User: Which surface does this minibinder cover on its target, the ATP synthase epsilon chain from the Parcubacteria group?
Target: MKIHFEITTPERQFVKDEVDSVTAMTQVGELTILNNHIPLVVPVAPGEVRVKKDGEELYFAVAGGFLEVRRELKGEPHDTRATILADSAVRVEEIEEVEAEQARQRAKKAMEEYKTTDSEKFAEATAAFERALSQLHVARRRKARGQTGIQQE
Starting binder: DKKKEKFDKFWEEFRKNPPKTIPEALEELAAFFREVLEEVEDEEERLEYFAFALKLYRKIRRYYRALSA

Here is the predicted structure of the unmutated complex.
Amino acid sequence: MKIHFEITTPERQFVKDEVDSVTAMTQVGELTILNNHIPLVVPVAPGEVRVKKDGEELYFAVAGGFLEVRRELKGEPHDTRATILADSAVRVEEIEEVEAEQARQRAKKAMEEYKTTDSEKFAEATAAFERALSQLHVARRRKARGQTGIQQE
Amino acid sequence: DKKKEKFDKFWEEFRKNPPKTIPEALEELAAFFREVLEEVEDEEERLEYFAFALKLYRKIRRYYRALSA
Repeated sequence: MKIHFEITTPERQFVKDEVDSVTAMTQVGELTILNNHIPLVVPVAPGEVRVKKDGEELYFAVAGGFLEVRRELKGEPHDTRATILADSAVRVEEIEEVEAEQARQRAKKAMEEYKTTDSEKFAEATAAFERALSQLHVARRRKARGQTGIQQE
Repeated sequence: DKKKEKFDKFWEEFRKNPPKTIPEALEELAAFFREVLEEVEDEEERLEYFAFALKLYRKIRRYYRALSA
């Protein structure tokens, strides 16, 4: 059974989707919201929010805030809404991919700059490029797993 | 105005007898916020209350961080 899931910051609605479950870190441990959960408002610690949708896991980083669970329509089986009310939020896989791509580009630029002028810095840049490629590969595989839903997550 | 006054009043009472731990303090704020939201149906107005609650969330964490320094 699906629930309505949202992440809202003071500036905008960051995410809105229908999902199977949402797991957030509260003051007493992890709390998982499924369909038909009772209404509540609890504080959320800075950290990871894990969302399951159709066999995929999606991860978000939030800067703390609140988790609100409420019903949209009385008596409807699919009326549960879980809202993360947070200062900021970002999808973790997107951060990792962007950061790895930026590191790759910086290293490539450094390789081009030092290729003929400084062999030690060129070697350092090449090593950084290889590390960034490995990080990018890992980030893209994790992002694809969340999209395809065929991995053991 | 009225929204801010509710949260300022909460903070004033909080300081008189603050809970010993951050989890306890944040649970008190969440309980207060829940009560406020029960009276409000308009989604735009709820977002305004959320902004004040979030400011207090940060303020409480700063308060306890300063005590542990």

Model: The binder's second and third helices lie across strands and loops around the target's Pro43, Phe66 and Leu85, a largely hydrophobic patch bordered by charged Glu68, Arg70 and Asp87. All structures and binding effects here are computed predictions, not experimental measurements.

User: With the starting binder as the reference, what does F33V/R46L/Y57H do?

Model: It is predicted to bind much worse, and no reliable pose emerges. In the reference, binder Phe33 and Tyr57 both lie against target Phe66, while binder Arg46 pairs with target Glu68. Shrinking two rings and removing a charge plausibly costs too much, but the effects cannot be separated.

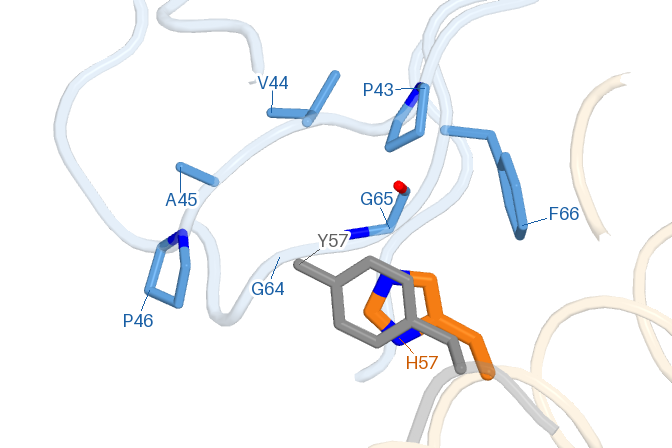
Y57H near target Val44, Gly65 and Phe66, with the old side chain gray, the new one orange and target residues blue. Each close-up shows one of several predicted models, with close polar atoms joined by dashes; the text goes by what most predictions agree on, which may be fewer bonds.

User: What about Y57A alone, in the third helix?

Model: This replacement is predicted to weaken binding. Binder Tyr57 hydrogen-bonds to the target's Val44 backbone and covers Gly64, Gly65 and Phe66, whereas alanine makes no lasting contact. Glycines leave the backbone exposed, which probably suits a broad ring.

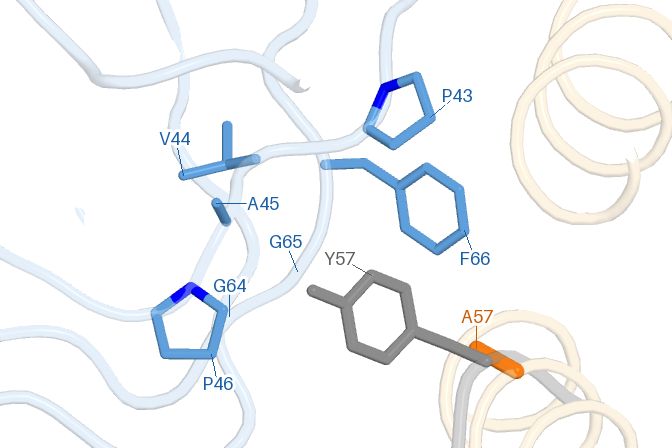
Y57A beside target Val44, Gly64, Gly65 and Phe66.

User: And F33Y, in the second helix?

Model: The variant is predicted to bind worse. The binder's ring keeps target Phe66 but trades Leu85 for Val41. The added hydroxyl may fit poorly among these nonpolar side chains.

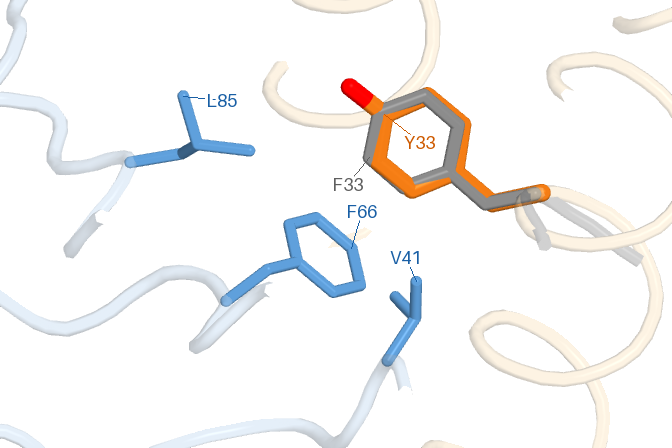
F33Y among target Val41, Phe66 and Leu85.

User: How does A30E/F33L/L54F fare?

Model: It is predicted to weaken binding greatly, leaving the placement uncertain. Binder Ala30 normally sits against target Val42, Pro43 and Phe66, where glutamate could bury a charge. Losing the binder's Phe33 ring, or enlarging its Leu54 beside target Pro10 and Asp87, could also contribute.

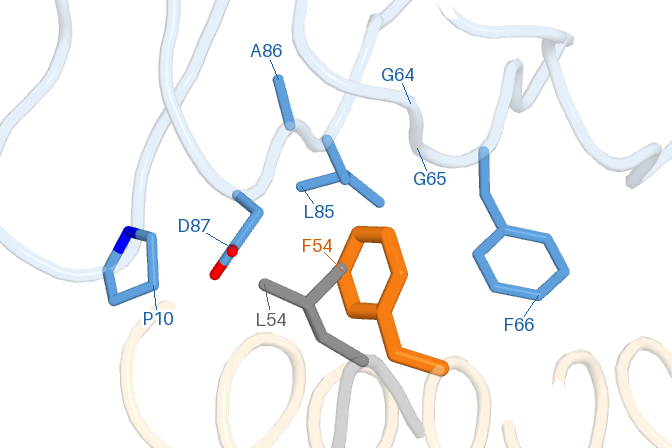
L54F near target Pro10, Phe66 and Asp87.

User: What happens with E27M?

Model: It is predicted to strengthen binding and becomes the reference. Both side chains rest on target Pro43 from the binder's second helix, but methionine is probably a better partner for that nonpolar ring than charged glutamate.

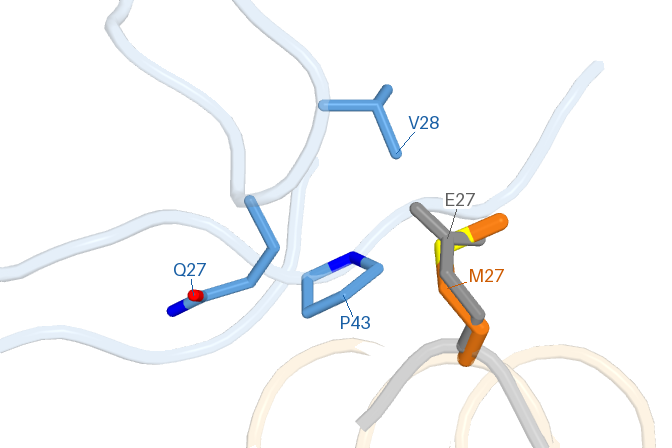
E27M beside target Gln27, Val28 and Pro43.

User: From there, M27W/L47S/Y57H?

Model: That combination is predicted to bind far worse. Binder Trp27 touches target Val42 as well as Pro43, and Ser47 gives up a marginal contact with target Thr8. Binder His57 retains target Gly65 and Phe66 but loses Gly64 and the Val44 hydrogen bond, a plausible cause given Y57A.

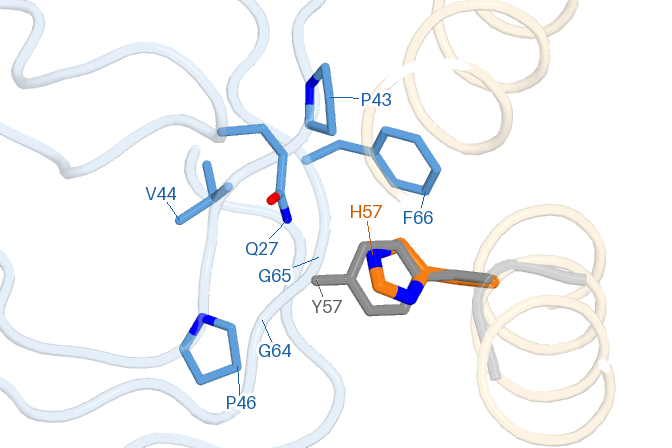
Y57H near target Val44, Gly64, Gly65 and Phe66.

User: What does P23I/A53R give?

Model: It is predicted to weaken binding sharply, and the binder sits differently. Its Ile23 meets target Val42, whereas proline grazed Gln27. Its Arg53 leaves the target Phe66 contact that alanine made, reaching Glu68 and Leu85 instead. Arginine may be too long for the original site.

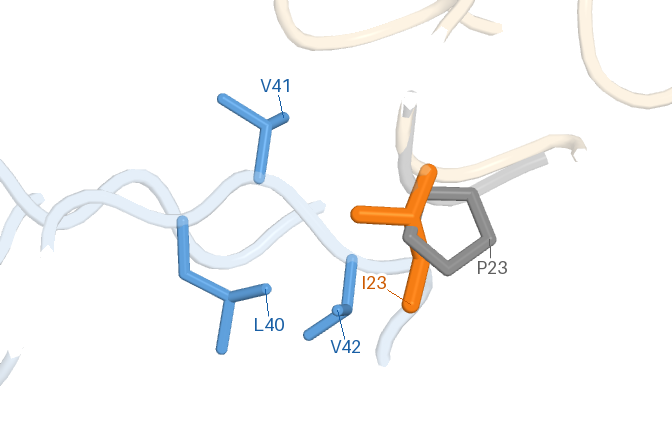
P23I near target Leu40, Val41 and Val42, with the old binder superimposed on the new pose.

User: And L26I/E43V?

Model: This pair is predicted to bind much worse, with no dependable pose. In the reference, binder Leu26 lies against target Gln27 and Pro43, and binder Glu43 forms a salt bridge with target Arg70. Valine cannot make that bridge, and both new side chains are beta-branched, which helices tend to disfavor.

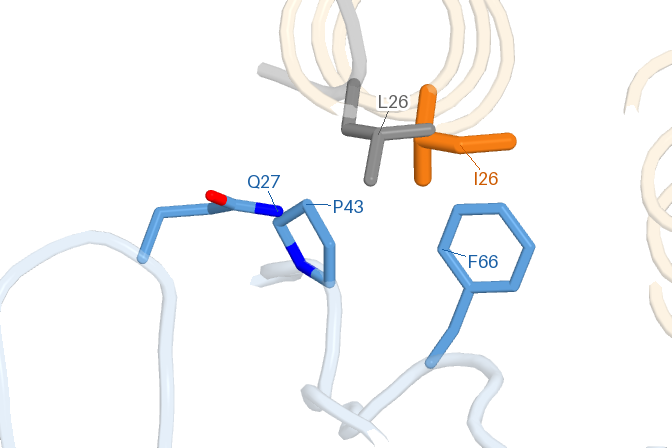
L26I near target Gln27, Pro43 and Phe66.

User: What about R62A, late in the third helix?

Model: It is predicted to bind better and is carried forward. Binder Arg62 has no persistent contact, but alanine nestles against Phe122 and Ala123 in the target's helical region. Binder Arg58 also gains target Ala127, and binder Arg61 forms a salt bridge with target Glu130. Removing a long, charged side chain apparently lets this second surface approach.

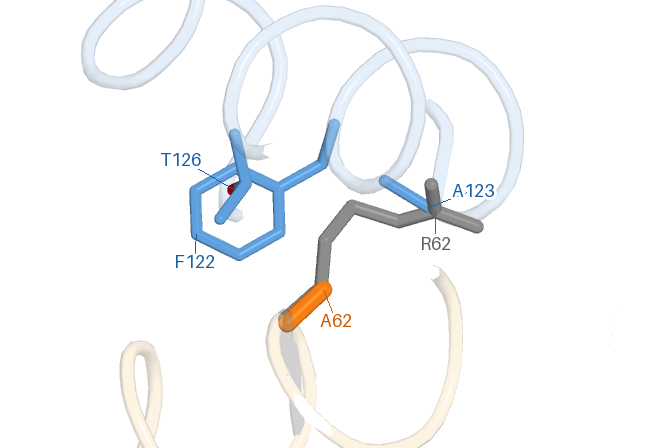
R62A beside target Phe122, Ala123 and Thr126, with the old binder superimposed on the new pose.

User: How does R34F/F50K compare with that reference?

Model: The variant is predicted to bind worse. Binder Phe34 adds target Leu40 to the existing Val41 contact. Binder Lys50 keeps target Leu85 and pairs with Glu68, but abandons Thr9, Pro10, Phe66 and Ala86. The salt bridge may not repay putting a charge beside a hydrophobic patch.

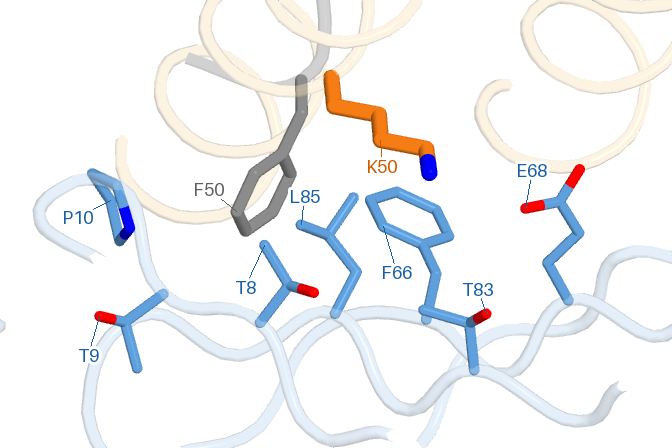
F50K near target Pro10, Phe66, Glu68 and Leu85.

User: And F50K/A66K?

Model: This too is predicted to weaken binding. Binder Lys50 makes the same trade, while Lys66 keeps target Phe122 and adds a hydrogen bond to the target's Lys115 backbone. Lys50 is common to both variants and so is the likelier liability, though it is not isolated.

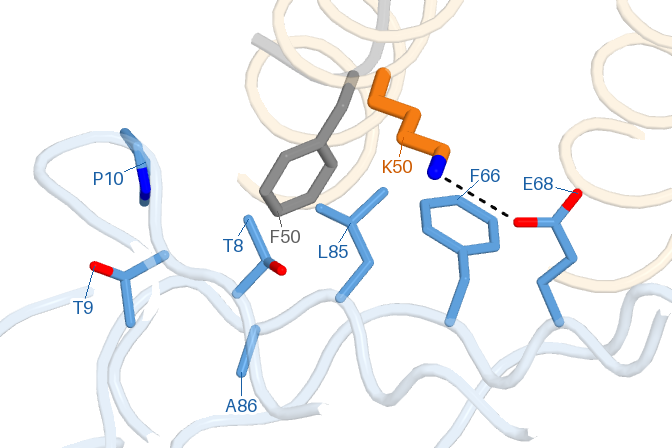
F50K beside target Thr9, Pro10, Glu68 and Leu85.

User: What comes of L26N/R65Y/A66K?

Model: It is predicted to bind worse. Binder Asn26 hydrogen-bonds to target Gln27 but puts a polar group against Pro43. Binder Tyr65 gains target Met111 and Phe122, loses Phe129, and swaps the Glu130 salt bridge for a hydrogen bond. Binder Lys66 lies against target Phe122 and the like-charged Lys115. Binder Phe50 also loses packing, so no single cause stands out.

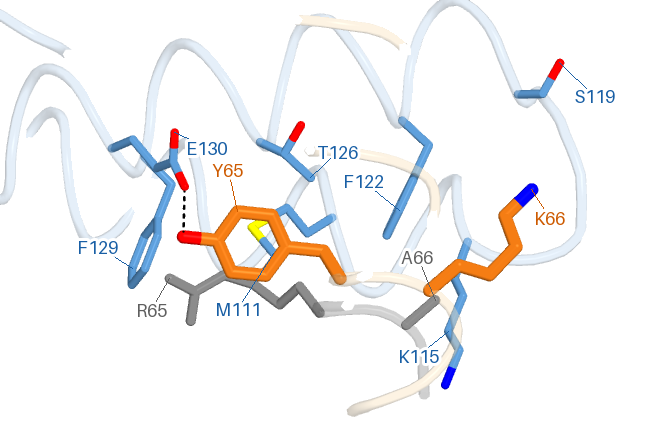
R65Y and A66K near target Met111, Lys115, Phe122 and Glu130.

User: What about P23E/R34F/F50A?

Model: Together they are predicted to strengthen binding, and all three enter the reference. Binder Glu23 keeps target Gln27, while Phe34 spreads from target Val41 onto Pro39 and Leu40, nonpolar partners suited to its ring. Binder Ala50 retains only target Leu85, but binder Ala51 picks up target Pro10 and binder Leu54 gains target Phe66 and Leu85. The neighbors seem to compensate for the missing ring.

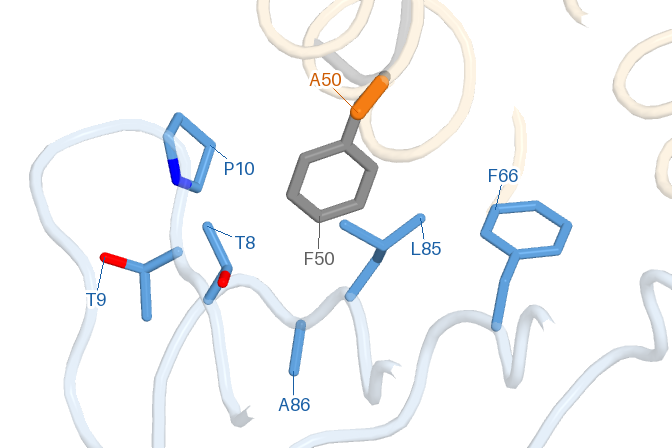
F50A near target Pro10, Phe66 and Leu85.

User: And F32V/R65W?

Model: This variant is predicted to bind better and becomes the reference. Binder position 32 makes no steady contact either way. Binder Trp65 keeps target Met111 and Phe129, adds Phe122 and Thr126, and hydrogen-bonds to Glu130 in place of arginine's salt bridge. Its broad ring plausibly explains the gain, although Val32 could act indirectly. Binder Leu37 also gains target Glu68.

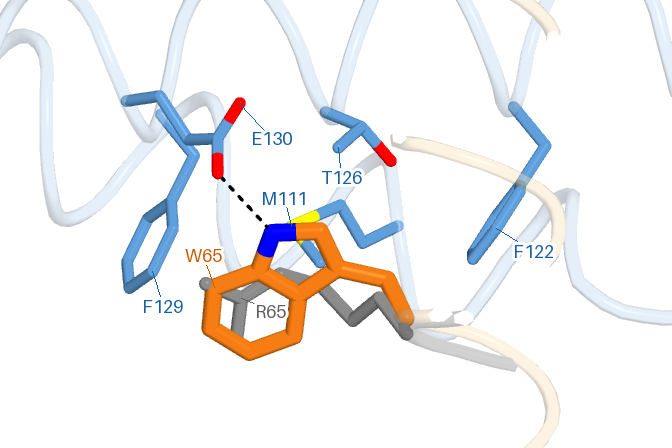
R65W among target Met111, Phe122, Thr126, Phe129 and Glu130.

User: How does L37R/R46Y/R58N do?

Model: It is predicted to weaken binding. Binder Arg37 pairs with target Glu68 but approaches the positive Arg70, whose bridge to binder Glu43 disappears. Binder Tyr46 and Asn58 offer only hydrogen bonds to target Glu68 and Asp87, respectively, where arginines made salt bridges. Charge matching seems poorer overall.

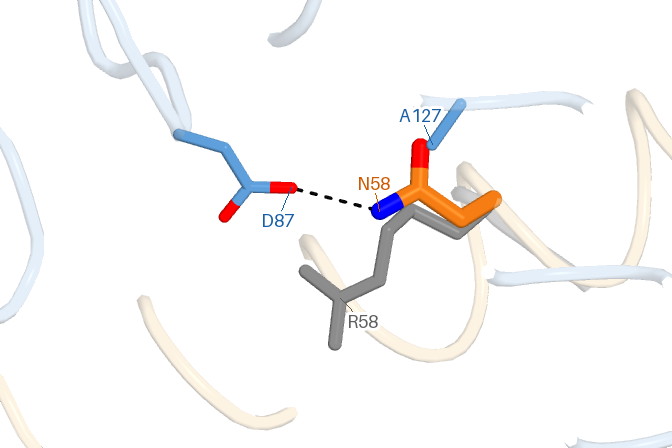
R58N near target Asp87 and Ala127.

User: What about E43M/A53D/A66G?

Model: The variant is predicted to bind worse. Binder Met43 only brushes target Arg70, losing the salt bridge, and Asp53 sets a charge against target Phe66. Binder Gly66 keeps its backbone hydrogen bond to target Lys115 but loses Phe122. Any of these could contribute.

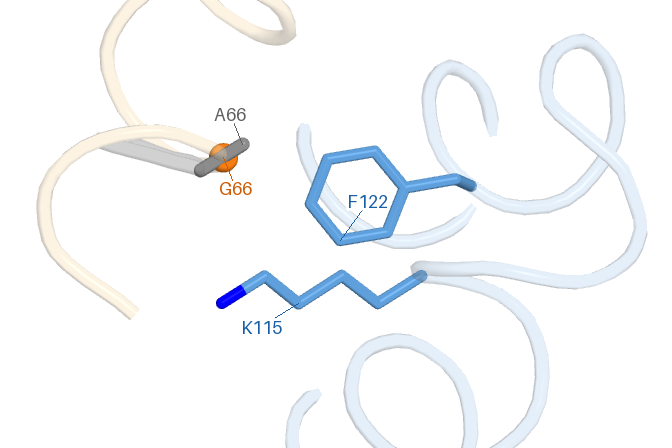
A66G beside target Lys115 and Phe122.

User: What does restoring phenylalanine with A50F do?

Model: It is predicted to leave binding about the same, so the reference keeps alanine. The ring regains target Thr9, Pro10, Phe66 and Ala86, while binder Leu54 loses target Phe66 and Leu85. The arrangements seem interchangeable, suggesting that the earlier three-way gain owes more to P23E or R34F.

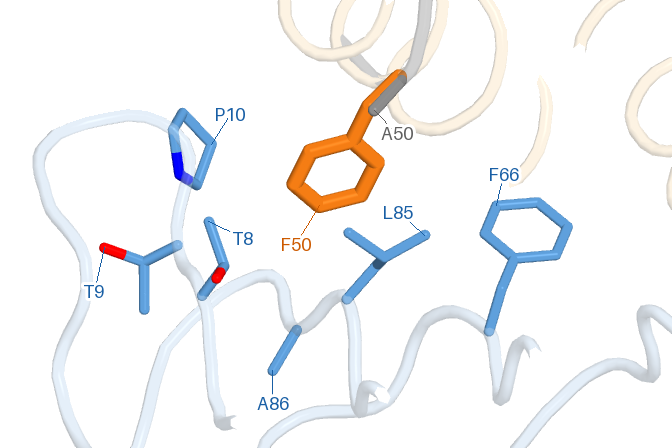
A50F near target Thr9, Pro10, Phe66, Leu85 and Ala86.

User: And Y57P?

Model: It is predicted to weaken binding severely. Binder Pro57 touches only target Phe66, forfeiting both glycines and the Val44 hydrogen bond. Proline probably also distorts the third helix, and the binder's Leu26 and Phe33 lose contacts too.

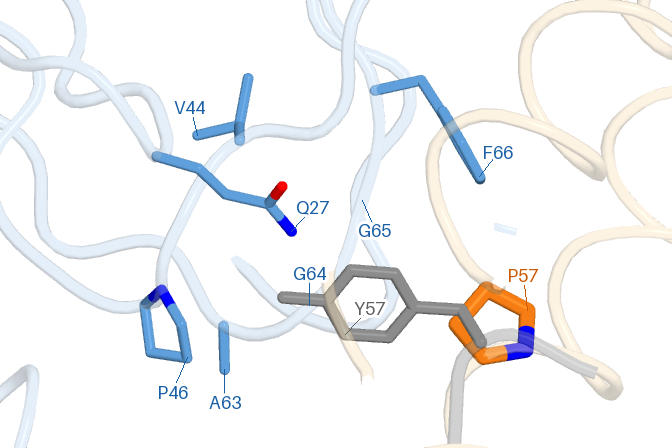
Y57P near target Val44, Gly64, Gly65 and Phe66.

User: Which design is best overall, and what does this target want?

Model: The best carries P23E/E27M/F32V/R34F/F50A/R62A/R65W. It has a confidently modelled interface and is predicted to bind far better than the start.
Final binder: DKKKEKFDKFWEEFRKNPPKTIEEALMELAAVFFEVLEEVEDEEERLEYAAFALKLYRKIRAYYWALSA

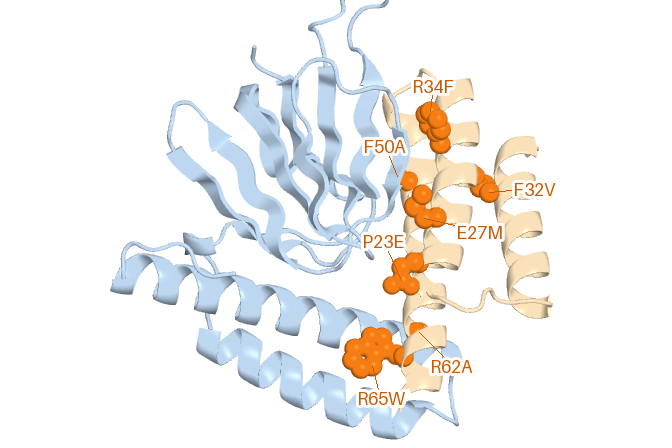
The whole final complex, with the target pale blue, the binder pale orange and side chains that differ from the start as orange spheres.

The predictions favor a hydrophobic center around target Phe66, with binder Phe33 beside it and Tyr57 covering the glycines while hydrogen-bonding to the target's Val44 backbone. They also favor methionine at binder position 27, against target Pro43, and alanine at binder position 62, against the target's helical region. Binder position 50 accepts alanine or phenylalanine.

With less certainty, because these positions change only alongside others, they favor binder Trp65 on the helical region, Phe34 over target Pro39 to Val41, Leu26 and Leu54 for packing, and small nonpolar side chains at binder positions 30 and 53. At the rim, binder Glu43, Arg46 and Arg58 complement target Arg70, Glu68 and Asp87.

The changes to avoid are shrinking binder Tyr57, adding a hydroxyl to binder Phe33 and, more tentatively, removing the rim's salt bridges or placing charges at binder positions 30, 50 and 53.